A leucine on one helix of the target, a bacterial RNA polymerase sigma-70 region 4 domain-containing protein, lay at the centre of the binding site, where both helices of a 69-residue minibinder met it. All structures and binding outcomes described here were computed, and none came from an assay.

Target sequence: MTPEERQKHAYNLHYRHGMKWREIGEELGGVSVTRARALANSYEQKKEDIKKAVTVWEEKLVLRCNGMGVVDCLRDLNLLNNPESLVLAGPRHLLKEKKMNRKNLSAIADLLQEFGYVKDARTWLGSKPRRRTHCPHCGRKI

Starting binder sequence: LRELKRRMKGLSRRYEAAEAMAARVDRMIRRGGSPELERMLEALFDIEWEIERAARRLLREYRRARAAQ

Here is the predicted structure of the unmutated complex.
């Protein structure tokens, strides 16, 4: 079963079939309650129309980062709805922003790991800034 | 927008408290679980889920209020 298929399965089991997270974890082969919930959250984010609905990603950010400040900061940087670009921007770049501190960056890293954008939150938190020389969408030099 | 930010901060504090309690219960389960501890953990995640829904509604409100400015 692919990672995407596991995410969809966890989502459907909870939201369509009403299974508790512990039962979903058992169904997925002994996955923890926390991991089962993370799988479903990742699928919900992919499924929802970002323009028309609050994504689970944004919801978790505001809850884990003590309010709207971090969400507004990421929105202003055009990183709120683009977690892949957030990973590339890196923690040192983000720490320069007024609304960022080590607690909020740790929460962001945990969410990136929970949603599958990084393999290890601690590794990402220690990463050095990466400099883009070309746009990943069009290939033009930045 | 102040009132919406204040309400969201309140939700965030409640969510962090529930997560801290859930982490404590999870550690107890790892040292020697029981059906009672597992039910406690599920109840805490149900509380977190309710807070997540409330936060989702509040974020929609915030987006509308911000766009109207």
């Amino acid at each position: 079963m692919t990672p995407e298929e596991r995410q969809k399965h966890a989502y459907n089991l909870h939201y369509r079939h009403g299974m508790k997270w512990r039962e979903i974890g058992e169904e997925l082969g002994g996955v923890s309650v926390t991991r089962a919930r993370a799988l479903a959250n990742s699928y919900e984010q992919k499924k929802e129309d970002i323009k028309k609905a609050v994504t689970v990603w944004e919801e978790k950010l505001v809850l884990r980062c003590n309010g709207m400040g971090v969400v507004d900061c990421l929105r202003d940087l055009n990183l709120l709805n683009n977690p892949e670009s957030l990973v590339l921007a890196g923690p040192r770049h983000l720490l320069k922003e007024k609304k960022m501190n080590r607690k909020n960056l740790s929460a962001i890293a945990d969410l990136l790991q929970e949603f599958g954008y990084v393999k290890d939150a601690r590794t990402w938190l220690g990463s050095k800034p990466r400099r883009r020389t070309h746009c990943p969408h069009c290939g033009r030099k930045i | 927008l102040r009132e919406l930010k204040r309400r969201m901060k309140g939700l965030s504090r409640r969510y962090e408290a529930a997560e801290a309690m859930a982490a404590r219960v999870d550690r107890m389960i790892r040292r020697g679980g029981s059906p009672e501890l597992e039910r406690m953990l599920e109840a805490l995640f149900d509380i977190e889920w309710e807070i997540e829904r409330a936060a989702r509604r509040l974020l929609r409100e915030y987006r509308r209020a911000r766009a109207a400015q």

This leucine, target Leu63, formed a nonpolar patch with Val62 and Met68, bordered by charged side chains. Further along, binder Phe45 rested on target Trp21, Val33 and Arg37. Each mutant was made from, and compared with, the best binder so far, termed the reference.

The mutant changing tryptophan 49 to aspartate was predicted to bind the target about as well as the starting design, which remained the reference. A glancing contact with target His14 gave way to a salt bridge with target Arg37, while binder Arg63 lost its bridge to target Glu58. The gain and loss may have cancelled.

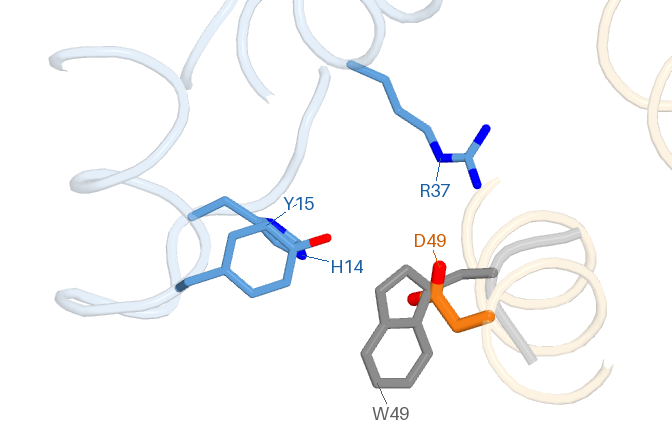
Tryptophan 49 to aspartate, with the old side chain in gray, the new one in orange, and target His14, Tyr15 and Arg37 in blue. Dashes in these pictures mark polar contacts in a single prediction; the text goes by what most predictions agree on, which may be fewer bonds.

Changing methionine 8 to phenylalanine was flagged as a possible gain in predicted affinity, and this mutant became the reference. Both side chains lay against target Val62, Gly67 and Met68, so the benefit may have come from a less flexible group fitting the same patch. Binder Ile51 also reached target Leu63, although binder Lys5, Lys9 and Leu59 gave up some packing.

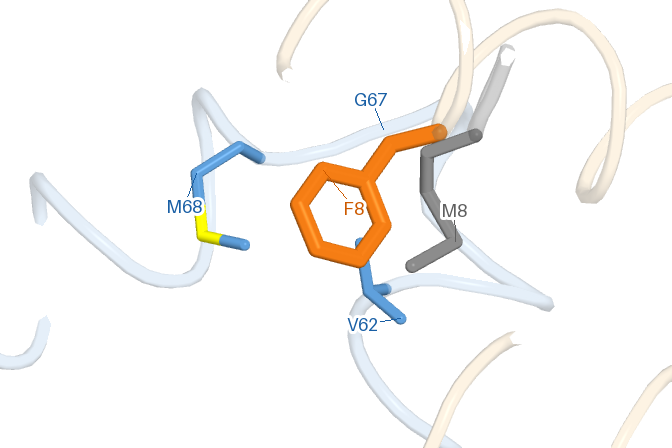
Methionine 8 to phenylalanine, with target Val62, Gly67 and Met68.

Carrying arginine 30 to threonine and arginine 56 to lysine, the binder was expected to be weaker than the reference. Position 30 lost only a marginal contact with target Ser32. Binder Arg56, however, had formed salt bridges with target Glu44 and Glu59, whereas lysine scarcely reached Glu59. Arginine's longer reach and broader charged group may have mattered, although neither change was tested alone.

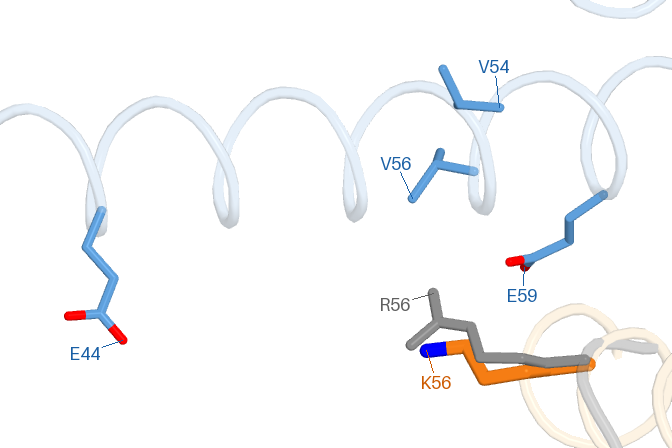
Arginine 56 to lysine, with target Glu44, Val54, Val56 and Glu59.

The computed consequence of changing phenylalanine 8 to leucine was preserved binding, and the reference kept Phe8. Leucine still covered target Val62 and Met68, though not Gly67. Binder Lys5, Lys9 and Leu59 recovered their packing, while binder Glu19 lost its salt bridge to target Arg64. An aromatic ring thus appeared dispensable at this position.

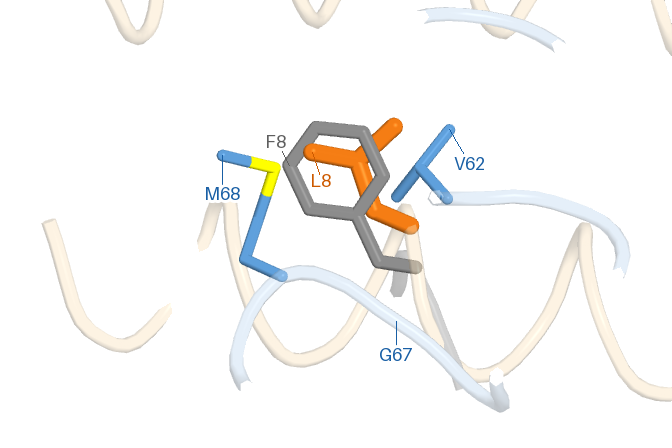
Phenylalanine 8 to leucine, with target Val62, Gly67 and Met68.

The glutamate 42 to histidine mutant was modelled as a worse binder of the target than the reference. The glutamate, on the second helix, had leaned against target Lys20, but histidine found no stable partner and the binder shifted. A negative charge plausibly suited this basic edge of the site, which also included target Arg22.

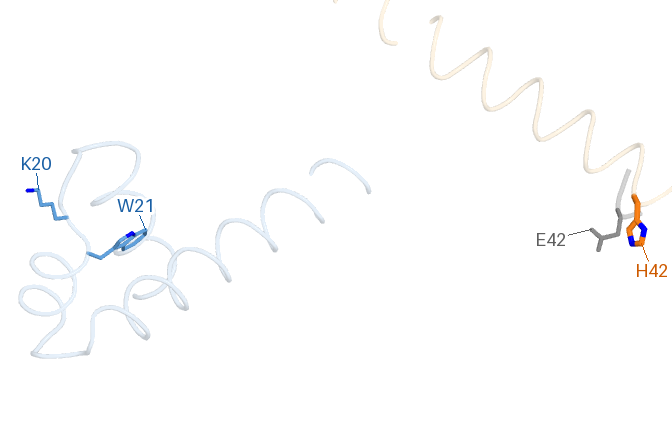
Glutamate 42 to histidine, with target Lys20 and Trp21.

Combining phenylalanine 45 to tryptophan, glutamate 48 to tyrosine and arginine 56 to histidine signalled a possible loss of predicted affinity. The larger ring at position 45 lost hold of target Trp21, Val33 and Arg37. Binder Tyr48 merely brushed target Arg64, where glutamate had paired with Arg37, and binder His56 touched target Glu59 without arginine's salt bridges. The binder moved, and any of these losses could have contributed.

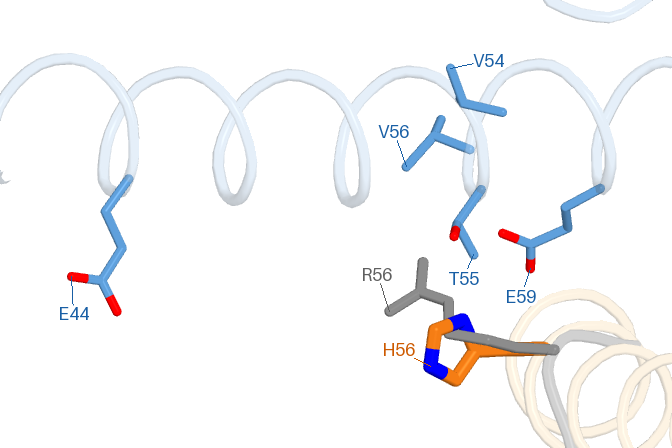
Arginine 56 to histidine, with target Glu44, Val54, Thr55, Val56 and Glu59.

With phenylalanine 45 changed to aspartate, the binder was predicted to be weaker than the reference. Aspartate kept none of the ring's packing against target Trp21, Val33 and Arg37, and binder Ile51 left target Leu63. Despite the arginine, this part of the target seemed to prefer nonpolar surface to a complementary charge.

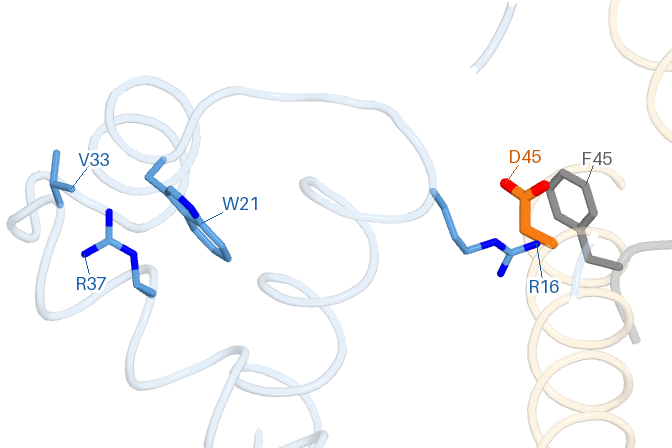
Phenylalanine 45 to aspartate, with target Arg16, Trp21, Val33 and Arg37.

Changing phenylalanine 8 to tyrosine together with alanine 55 to serine greatly weakened computed binding. Binder Phe8 had covered target Val62, Gly67 and Met68, and binder Ala55 had sat against target Leu63. The mutant could not be placed reliably, so its contacts were unknown. Each change brought a hydroxyl to a nonpolar contact, where burial without a hydrogen-bond partner may have been costly.

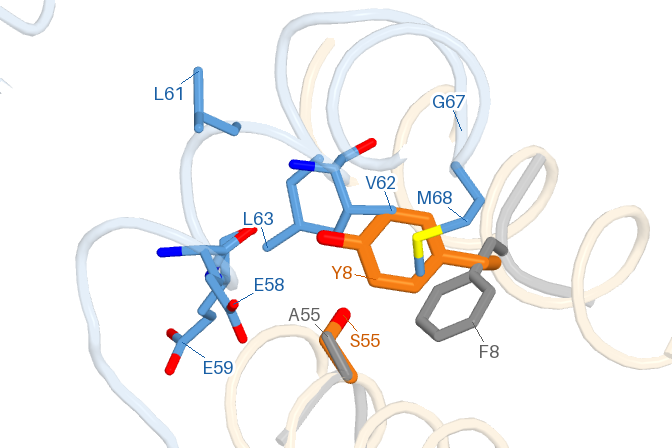
Phenylalanine 8 to tyrosine and alanine 55 to serine, overlaid on the earlier design's pose, with target Glu58, Glu59, Leu61, Val62, Leu63, Gly67 and Met68.

The mutant with lysine 9 to leucine and glutamate 42 to methionine was predicted to bind the target far worse than the reference. Binder Leu9 settled against target Asn66, which lysine had only grazed, but position 42 lost its contact with target Lys20 and the binder was repositioned. The resemblance to the His42 mutant suggested a cost for removing the glutamate, without excluding an effect of Leu9.

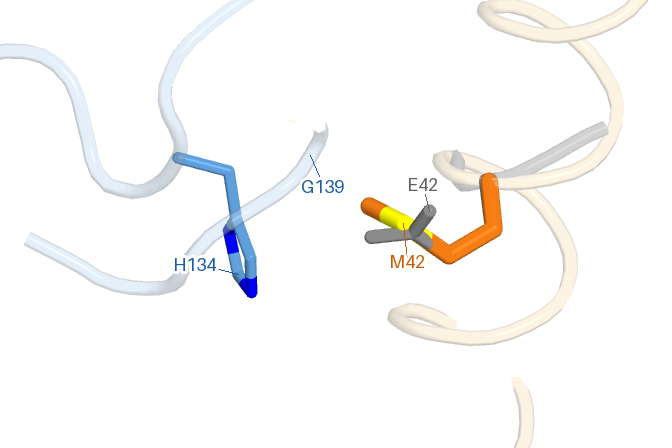
Glutamate 42 to methionine, with the old binder overlaid on the new pose and target His134 and Gly139 drawn.

Glutamate 16 to glutamine with aspartate 26 to glutamate registered as a possible gain in computed affinity, and both changes entered the reference. Position 16 exchanged a salt bridge with target Lys103 for a hydrogen bond to the backbone of target Leu63 and packing against Arg64. Unlike a carboxylate, glutamine's amide can donate hydrogen bonds, which may have helped here. Position 26 only moved its faint contact from target Val33 to Thr34, but its contribution was not isolated. Elsewhere, binder Glu42, Asp46 and Trp49 gained contacts, while binder Tyr15 and Glu52 lost their polar links to target Lys60.

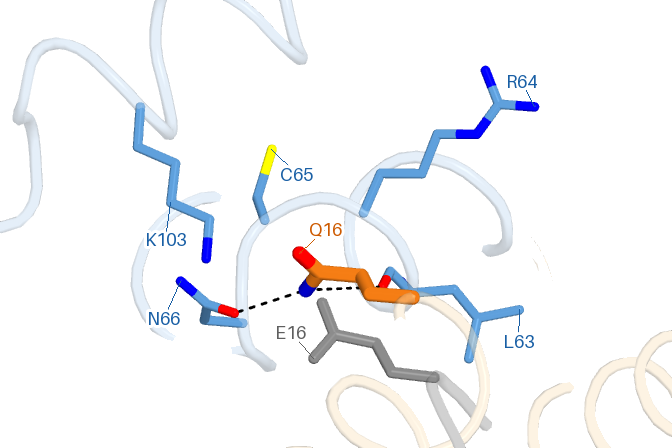
Glutamate 16 to glutamine, with target Leu63, Arg64, Cys65, Asn66 and Lys103.

Carrying phenylalanine 8 to tryptophan, the binder was expected to be much weaker than the reference. The indole met target Val62 and Met68 but not Gly67, and salt bridges from binder Lys5 to target Asp72 and from binder Glu19 to target Arg37 disappeared. Since leucine had been tolerated, losing Gly67 was an unlikely explanation; more probably, tryptophan was too bulky for the helix to seat well.

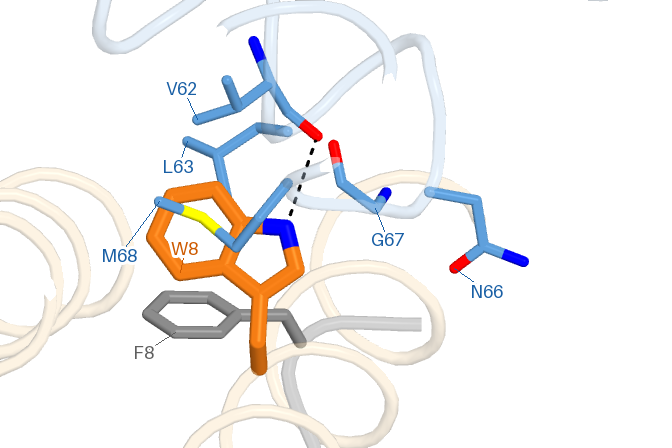
Phenylalanine 8 to tryptophan, with target Val62, Leu63, Asn66, Gly67 and Met68.

The joint consequence of lysine 5 to proline, phenylalanine 8 to valine and glutamate 42 to glutamine was severely weakened binding in the prediction. Valine retained the ring's partners, but position 5 lost its salt bridge to target Asp72, and position 42 let go of target Arg22 and Val33. Binder Phe45 also came away from target Trp21 and Val33. Proline may additionally have disturbed the first helix, though the effects could not be separated.

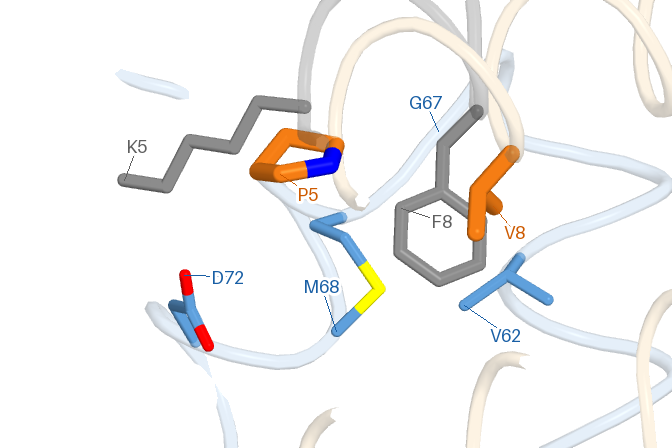
Phenylalanine 8 to valine and lysine 5 to proline, with target Val62, Gly67, Met68 and Asp72.

The mutant combining tyrosine 15 to glutamate, glutamine 16 to arginine and leucine 59 to valine was modelled as a far poorer binder than the reference. Binder Tyr15 and Gln16 had both engaged target Leu63, and binder Leu59 had lain along target Glu58 and Glu59. No dependable arrangement emerged for the mutant, so contacts could not explain the result. New charges beside the central leucine and a shorter side chain at 59 were both plausible causes.

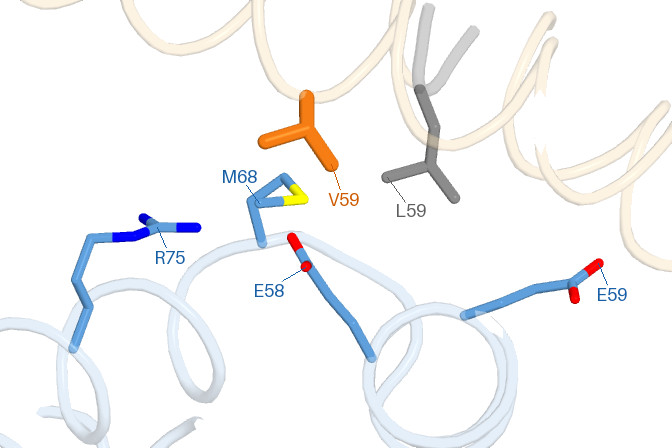
Leucine 59 to valine, with target Glu58, Glu59, Met68 and Arg75.

Glutamate 52 to leucine, alanine 55 to valine and arginine 63 to asparagine were together flagged for a possible rise in predicted affinity, and all were carried forward. Binder Glu52 had hydrogen-bonded to target His14 but sat close to the like charge of target Glu59. Leucine removed that apparent repulsion and nestled among target Val56, Glu59, Lys60 and Leu63. Valine extended the reach of position 55 from target Leu63 to Glu59 and Val62, while binder Asn63 gave up the salt bridge to target Glu58 and only skimmed Arg75. Broader nonpolar packing probably outweighed the lost polar contacts, although no single change could be credited.

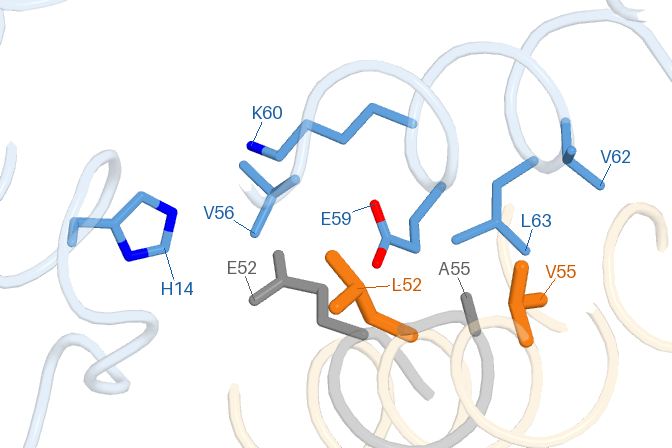
Glutamate 52 to leucine and alanine 55 to valine, with target His14, Val56, Glu59, Lys60, Val62 and Leu63.

With methionine 21 changed to leucine, the binder was expected to bind much like the reference, and the change was not kept. Neither side chain at this first-helix position made lasting contact with the target, consistent with a conservative replacement outside the interface.

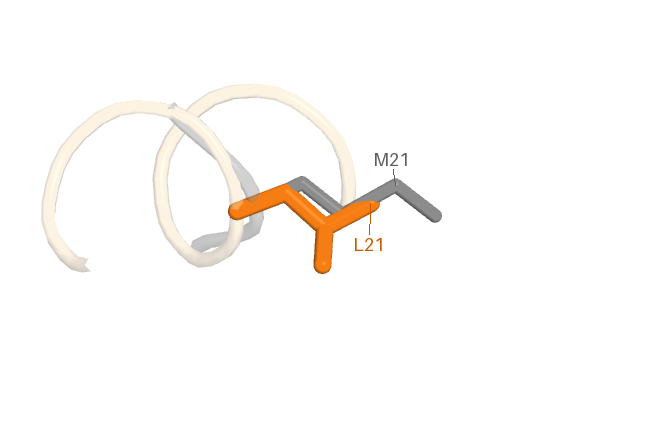
Methionine 21 to leucine, with no target residue near enough to be drawn.

Changing phenylalanine 8 to leucine and tryptophan 49 to proline sharply weakened modelled binding. Leucine kept the contacts with target Val62 and Met68, whereas proline lost all of the tryptophan's packing on target Gly18, Met19 and Lys20. Leu8 and Asp49 had each been tolerated in earlier backgrounds, so suspicion fell on proline, which lacks a backbone amide hydrogen and could have distorted the second helix.

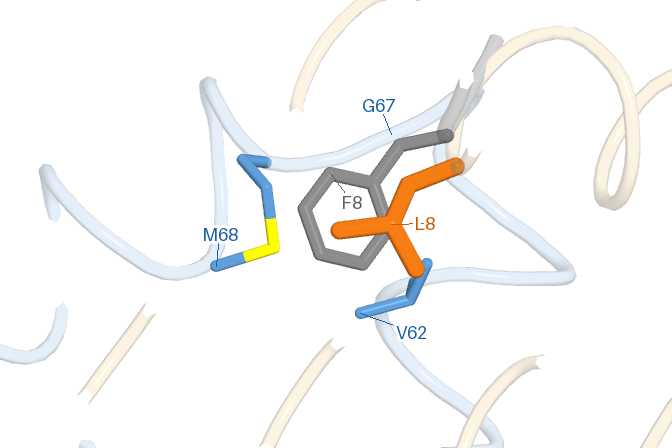
Phenylalanine 8 to leucine, with target Val62, Gly67 and Met68.

The mutant with arginine 56 to tryptophan and arginine 66 to lysine was predicted to be a far worse binder of the target than the reference. Tryptophan still touched target Glu59 but could not form the salt bridge. Binder Lys66 remained near the like charge of target Arg75 without arginine's packing, and the binder shifted. Every mutant lacking Arg56 had fared worse, suggesting that it mattered, although each carried other changes.

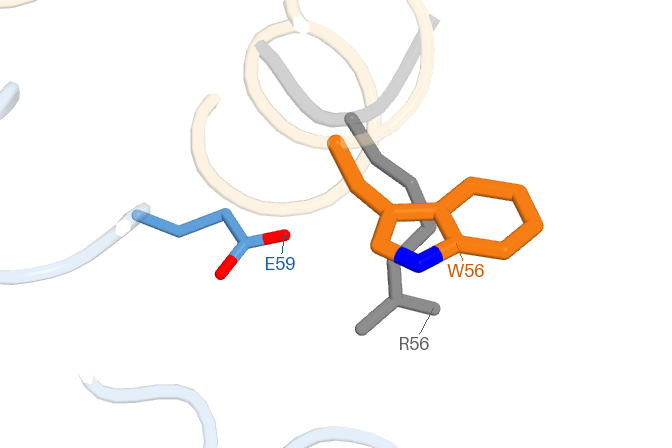
Arginine 56 to tryptophan, with the old binder overlaid on the new pose and target Glu59 drawn.

The best design overall combined methionine 8 to phenylalanine, glutamate 16 to glutamine, aspartate 26 to glutamate, glutamate 52 to leucine, alanine 55 to valine and arginine 63 to asparagine. It was predicted to bind far better than the starting design, with a confidently modelled interface.

Final binder sequence: LRELKRRFKGLSRRYQAAEAMAARVERMIRRGGSPELERMLEALFDIEWEILRAVRRLLREYNRARAAQ

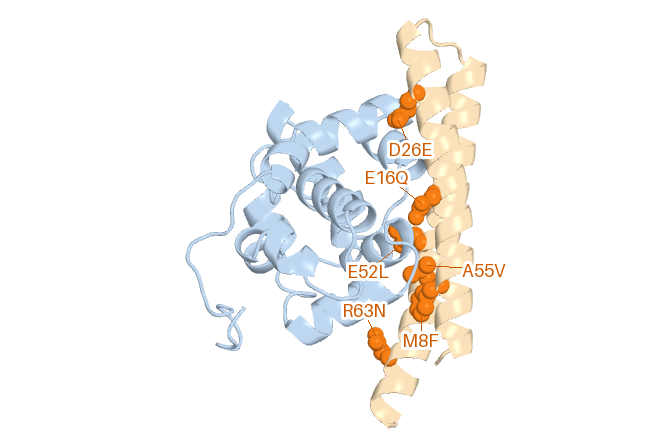
The whole final complex, with the target in pale blue, the binder in pale orange, and side chains that differ from the start as orange spheres.

The predictions favored a binder that covered target Val62, Leu63 and Met68 with well-fitted nonpolar side chains: phenylalanine or leucine at position 8, and leucine at 52 together with valine at 55, flanked by binder Tyr15, Leu59 and Tyr62. Neutral polar residues, binder Ser12 and Gln16, supplied hydrogen bonds to the target backbone around Leu63. A second anchor came from binder Phe45 on target Trp21, Val33 and Arg37. At the rim, the preferred design placed acidic Glu42 and Asp46 near target Lys20 and Arg22, Arg56 against target Glu59, and Lys5 against target Asp72.

The predictions disfavored tryptophan at binder position 8, histidine at 42 and aspartate at 45, each tested alone. With less certainty, because the changes came in combination, they also argued against hydroxyls or new charges on the central nonpolar patch, replacement of binder Arg56, and proline in either helix.